Designing a minibinder against an HxlR-type helix-turn-helix protein

The surface covered by this binder combines exposed β-strands with the helices and loops beside them, offering backbone groups, nonpolar patches and several charges. It belongs to an HTH hxlR-type domain-containing protein from Actinomycetes.

Target sequence: MSPKSQPTVGPAGPDDVRGCSVEAALSAFGDKWSLLAVREIARGTTRFDAMLRETGASRDMLTNRLRRLEDVGVVHRVAYQDRPPRHDYLLTASGADLLPVLVALRAWGDKHVPGVAPDLLVHDCGATVDPVTACRACGEELTPQAVTFVERS

Starting binder, 81 residues: PPRRLSAAEYLEAQQRRVEELQEALREARRRYEAGEITVGEAGEALGRLIRRIASELSPDDRFLSRQLAQYGRQRFRELLQ

All structures and binding changes here were predicted by computation, and none was observed experimentally. Each step made one or more replacements in the reference, meaning the best design up to that point. Replaced residues always belong to the binder, and target residues are labelled as such.

Step 1. Q74R and F76H changed helix 3 of the starting design, which had no reliable placement on the target and so no contacts to assign. Checked in silico, the pair looked like a downgrade. The variant could not be placed either, leaving no structural basis for blaming the added charge or the lost phenyl ring.

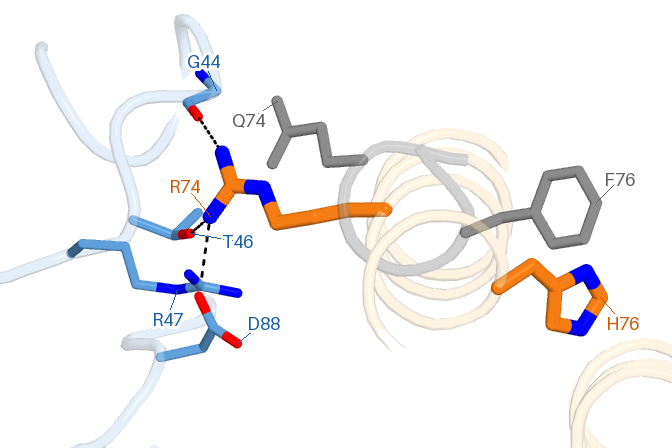
Q74R and F76H near target G44, T46, R47 and D88, with old side chains in gray, new ones in orange and target residues in blue. Dashes in these pictures mark polar contacts in a single prediction; a bond that most other predictions lack is treated as absent in the text.

Step 2. Q14S shortened a helix 1 glutamine whose partners were likewise unknown. Following this replacement, the complex was predicted to be less stable. Serine has less reach than glutamine, but with the binding mode still unresolved, that explanation was only a guess.

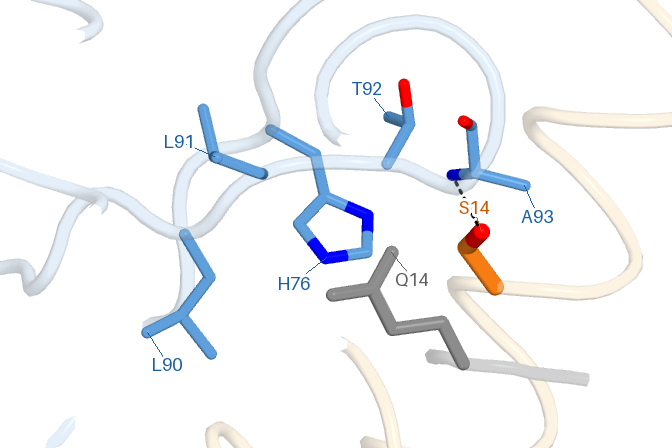
Q14S near target H76 and L90 through A93.

Step 3. Y10S removed an aromatic ring from helix 1, and Q67V removed an amide from helix 3, neither with defined contacts. The predicted annotation for the pair was affinity-reducing. No dependable complex emerged, and the starting design remained the reference.

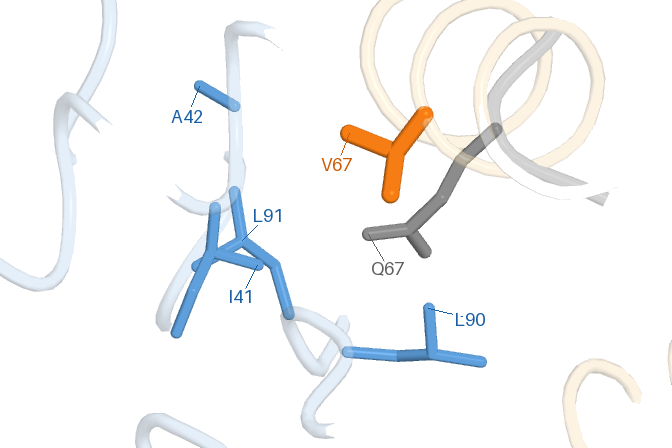
Q67V beside target I41, A42, L90 and L91.

Step 4. Q70R put a longer, positive side chain in place of a helix 3 glutamine with no assigned partner. Predicted binding went up, and the variant became the reference. The binder now had a credible placement, with R70 hydrogen bonding to the backbone of target A42 and resting against target G44. Arginine's reach and multiple donors probably helped it anchor to an exposed carbonyl near the end of a target helix.

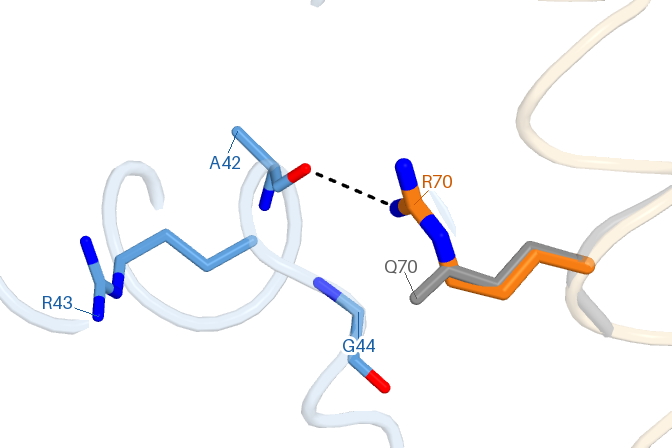
Q70R beside target A42, R43 and G44.

Step 5. L64W enlarged a helix 3 leucine that lay against target A93. On this prediction, the replacement would make binding much weaker. The binder lost its defined placement, possibly because the indole was too bulky to fit beside the target helix.

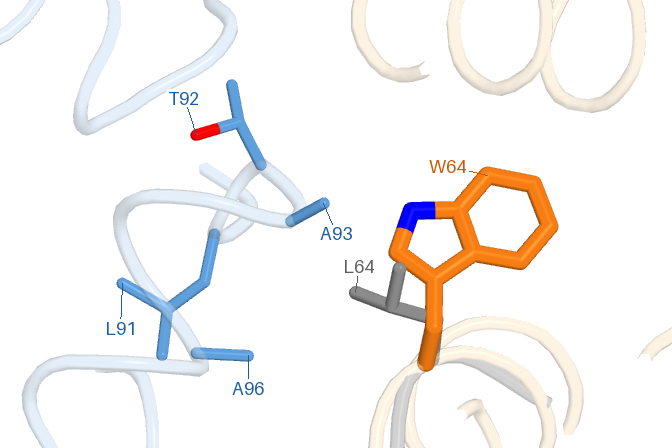
L64W near target L91, T92, A93 and A96.

Step 6. Q67V and R75F made two helix 3 positions nonpolar. Q67 had contacted target L90 and L91 and hydrogen bonded to the latter's backbone. R75 had leaned on target Y80 and bonded to its backbone, close to the like charge of target R47. Modelled engagement of the target waned sharply. No trustworthy complex remained, suggesting that losing the backbone bonds outweighed any relief from charge repulsion.

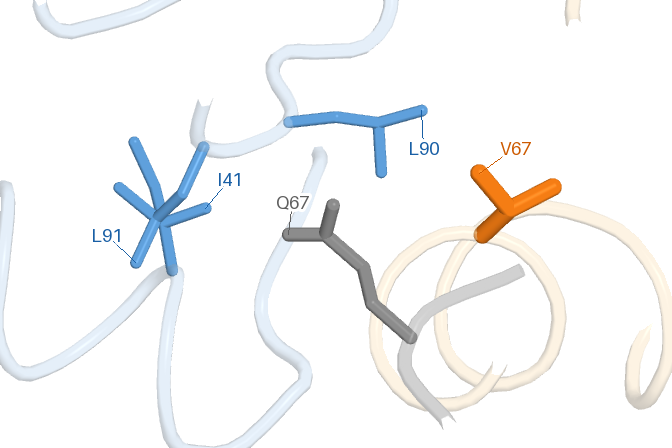
Q67V near target I41, L90 and L91, with the variant superimposed on the earlier design's pose.

Step 7. Q22F replaced a helix 1 glutamine hydrogen bonded to the backbone of target A79, while E78S replaced a helix 3 glutamate salt-bridged to target R47. Checked in silico, this looked like a major downgrade. The binder's position became uncertain. Phenylalanine cannot supply that hydrogen bond, nor serine the salt bridge, so either or both could have been responsible.

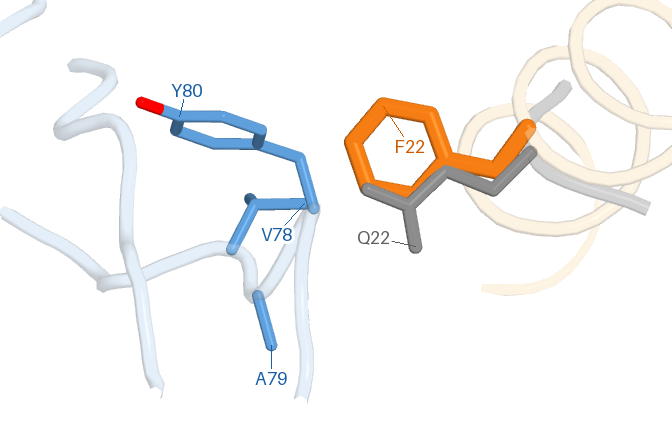
Q22F beside target V78, A79 and Y80.

Step 8. L64F put a phenyl ring in place of the leucine touching target A93. Following this replacement, the modelled complex was more stable, and it became the reference. F64 itself had no consistent target contact. Elsewhere, binder Y10 gained packing against target T92, binder Q14 met target L90, and binder Q15 hydrogen bonded to target H76, while binder F63 left target A42. The benefit may have been indirect, with phenylalanine adjusting how the helices sat in a way the larger tryptophan could not.

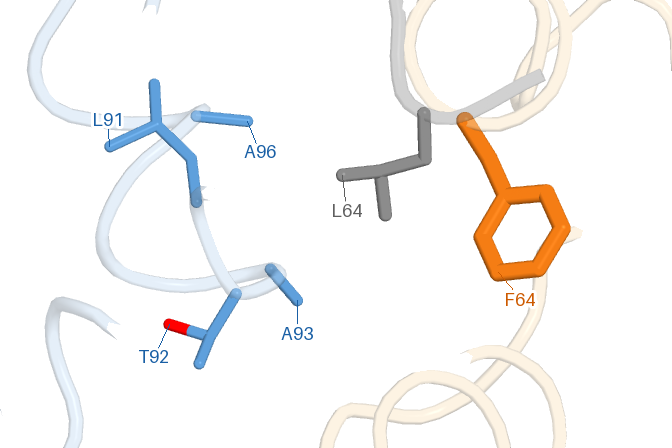
L64F near target L91, T92, A93 and A96.

Step 9. Q67V, now alone, replaced the glutamine that lay across target L90 and L91 and bonded to the latter's backbone. The computed annotation was strongly affinity-reducing. The binder could no longer be placed reliably. Even beside two leucines, a nonpolar residue was apparently insufficient: valine is shorter, has no side-chain hydrogen bonding and is less comfortable in a helix.

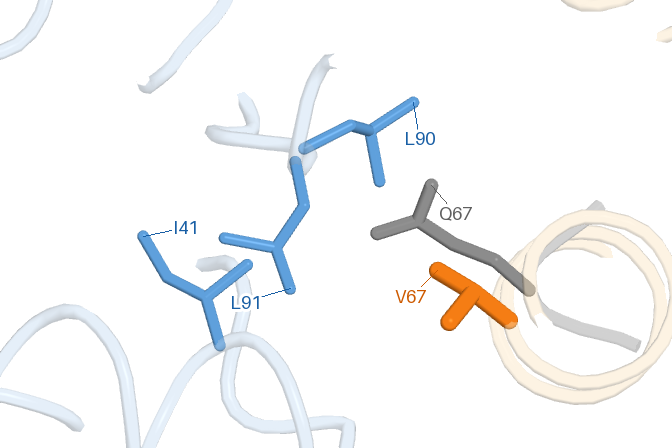
Q67V beside target I41, L90 and L91.

Step 10. Q14R changed a helix 1 glutamine that touched target H76 and L90 and also bonded to the backbone of target L91. Predicted binding went down steeply. No clear binding mode survived. Together with the serine result, this suggested a site suited to a neutral amide of glutamine's length.

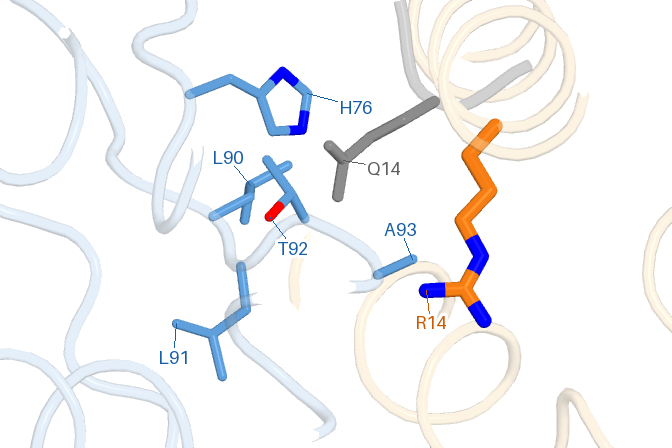
Q14R near target H76 and L90 through A93.

Step 11. A7D and Q15D in helix 1 came with Y71W in helix 3. A7 had grazed target A93, Q15 had hydrogen bonded to target H76, and Y71 had bonded to target D88 while resting on it and target L90. On this prediction, the trio would make binding stronger, and all three were carried forward. D7 remained marginal, D15 kept the histidine bond and added packing there, and W71 preserved the tyrosine's contacts, although binder Q74 lost a hydrogen bond to target T46. A closer fit at the histidine or the broader indole may have helped, but neither was isolated.

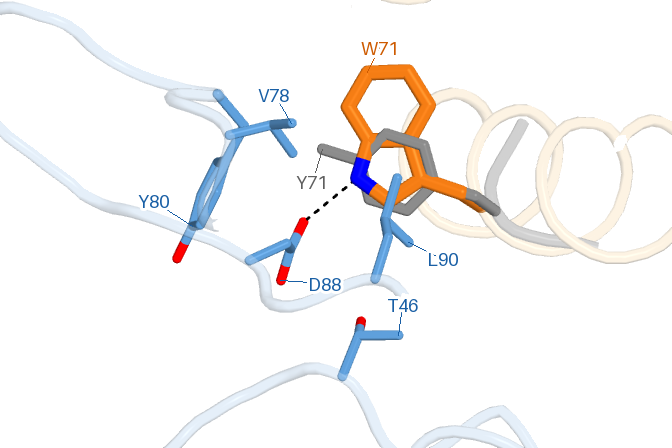
Y71W among target T46, V78, Y80, D88 and L90.

Step 12. R4E reversed the charge of a loop arginine salt-bridged to target D97. Predicted engagement of the target waned greatly. E4 found no lasting partner, and helix 1 lost packing from Y10 to target T92 and from L11 and Q14 to target H76. New contacts from binder F63 to target A42 and binder W71 to target V78 did not compensate. Losing the charge pair probably loosened this end of the binder.

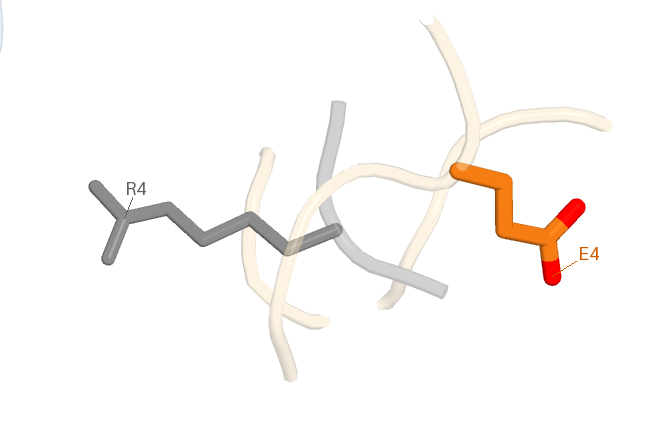
R4E with the old binder superimposed on the new pose and no target residue near enough to draw.

Step 13. Q22N shortened a glutamine that by then touched target Y80 and bonded to its backbone, and G47E replaced a helix 2 glycine with no regular target contact. Checked in silico, the pair looked like an upgrade, and it became the reference. N22 bonded to the backbone of target A79, while E47 still had no persistent partner. Binder W71 gained contact with target Y80, and binder Q14 lost contact with target H76. The shorter amide may have suited the strand, or glutamate may have steadied helix 2 better than flexible glycine.

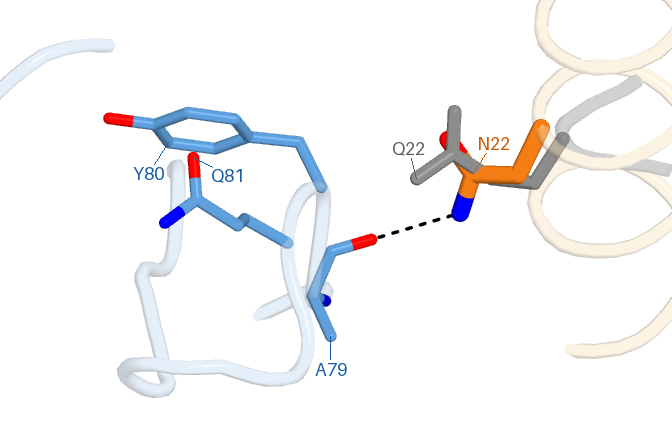
Q22N beside target A79, Y80 and Q81.

Step 14. L68T changed a helix 3 leucine that only brushed target L90, and R75M replaced the arginine lying against target Y80 and bonded to its backbone. Following these replacements, the complex was predicted to be far less stable. Its geometry became unreliable. Methionine cannot donate arginine's hydrogen bond, though the β-branched threonine might also have disturbed the helix.

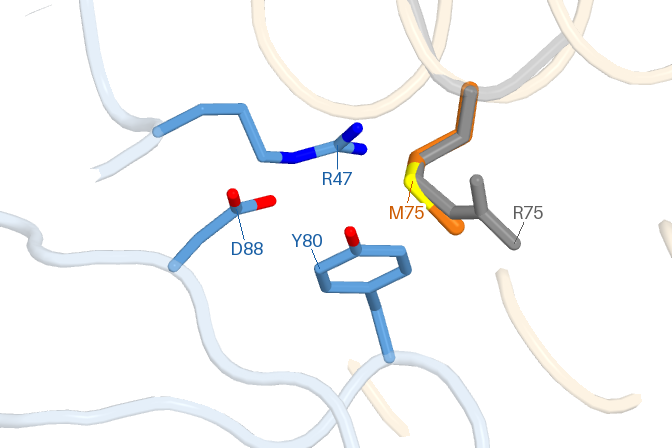
R75M near target R47, Y80 and D88.

Step 15. Y10L replaced the tyrosine that bonded to the backbone of target L91 and covered target T92 and A93. The predicted annotation was severely affinity-reducing. L10 only skimmed target A93, and the salt bridge from binder R4 to target D97 disappeared. The ring and hydroxyl probably held this region close enough for that neighbouring pair to form.

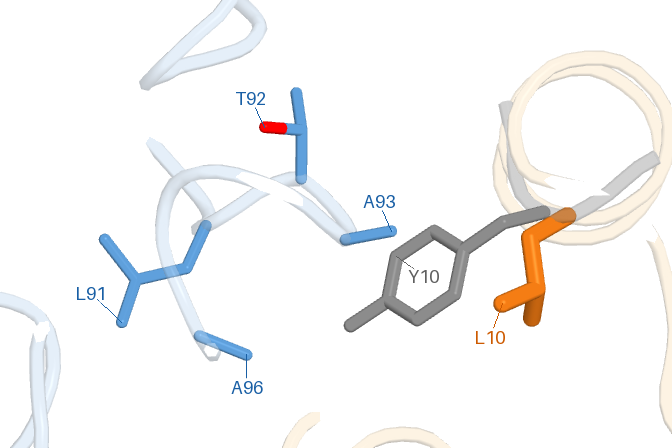
Y10L near target L91, T92, A93 and A96.

Step 16. Y10L removed the same tyrosine contacts, this time alongside V18A, which trimmed a helix 1 valine resting on target V78. Computed binding went down, though less drastically than with Y10L alone. A18 still touched target V78, binder L10 and D7 settled against target A93, and binder F64 met target T92 and A93. However, the bridge to target D97 was lost again, as was packing of binder Q14 on target L90 and binder D15 on target H76. The smaller alanine may have allowed a partly compensating shift.

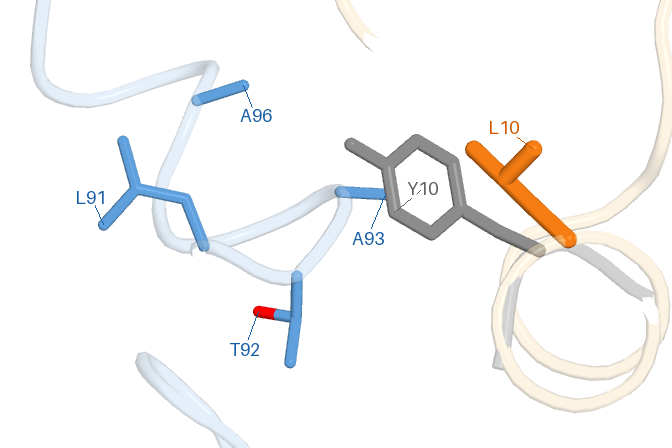
Y10L in the double variant, near target L91, T92, A93 and A96.

Step 17. D15P put proline into helix 1, where aspartate had both touched and hydrogen bonded to target H76. On this prediction, binding would be much weaker. P15 kept the touch without the bond, and binder W71 lost contact with target L90. Proline also lacks a backbone NH, so helix distortion may have added to the cost.

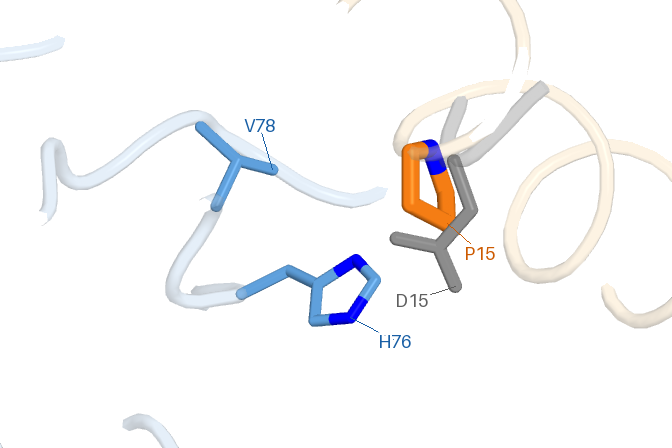
D15P beside target H76 and V78.

Step 18. R4K, W71I and R75V came together. R4 had paired with target D97, W71 had covered target V78, Y80, D88 and L90 while bonding to the aspartate, and R75 had held the backbone of target Y80. Modelled engagement waned dramatically. The variant had no convincing placement. The smaller nonpolar residues probably sacrificed both coverage and hydrogen bonds, while the effect of lysine, which kept the charge, could not be separated.

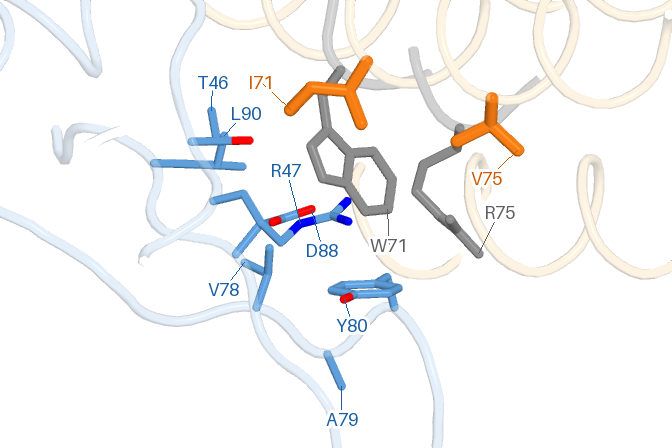
W71I and R75V near target R47, V78, Y80, D88 and L90, with the variant superimposed on the earlier design's pose.

The best design was the reference from step 13, carrying A7D, Q15D, Q22N, G47E, L64F, Q70R and Y71W. It was predicted to bind far better than the start, with a well-defined interface.

Final sequence: PPRRLSDAEYLEAQDRRVEELNEALREARRRYEAGEITVGEAGEALERLIRRIASELSPDDRFFSRQLARWGRQRFRELLQ

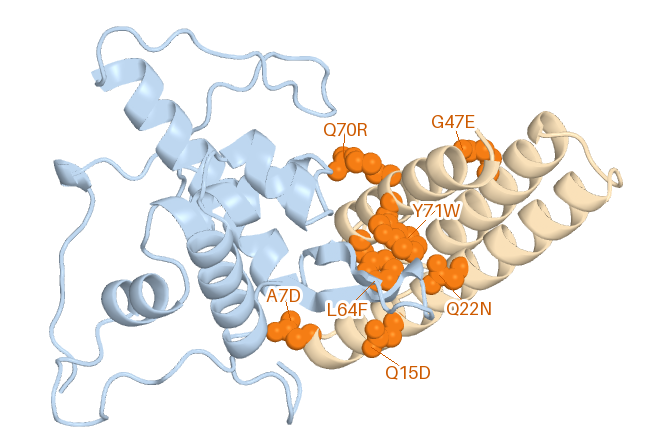
The final complex, with the target in pale blue, the binder in pale orange and side chains that differ from the start as orange spheres.

Overall, the predictions favored side chains that hydrogen bond to the target's exposed backbone, usually while packing beside it. Binder Y10, Q14 and Q67 converged on target L91, calling for an aromatic hydroxyl and two long, neutral amides. Binder R70 reached the backbone of target A42, while binder N22 and R75 engaged that of target A79 and Y80, respectively.

Around those bonds, the favored design used a broad aromatic donor, W71, over the target's strands. Nonpolar binder F63 covered target L91, A96 and L99, binder V18 met target V78, and binder L11 and D15 flanked target H76. Complementary charges joined binder R4 to target D97, binder R62 and R66 to target D124, and binder E78 to target R47, although only the first pairing was tested alone. Phenylalanine at binder position 64 appeared to help indirectly.

The predictions argued against tryptophan at binder position 64, a negative charge at 4, proline at 15, and exchanging the backbone-binding residues at 10, 14 and 67 for ones of different reach or chemistry. Every variant with a nonpolar residue at 75 also fared poorly, though each carried other replacements. Even beside the target's nonpolar patches, the predictions favored keeping the polar tips that reach its backbone.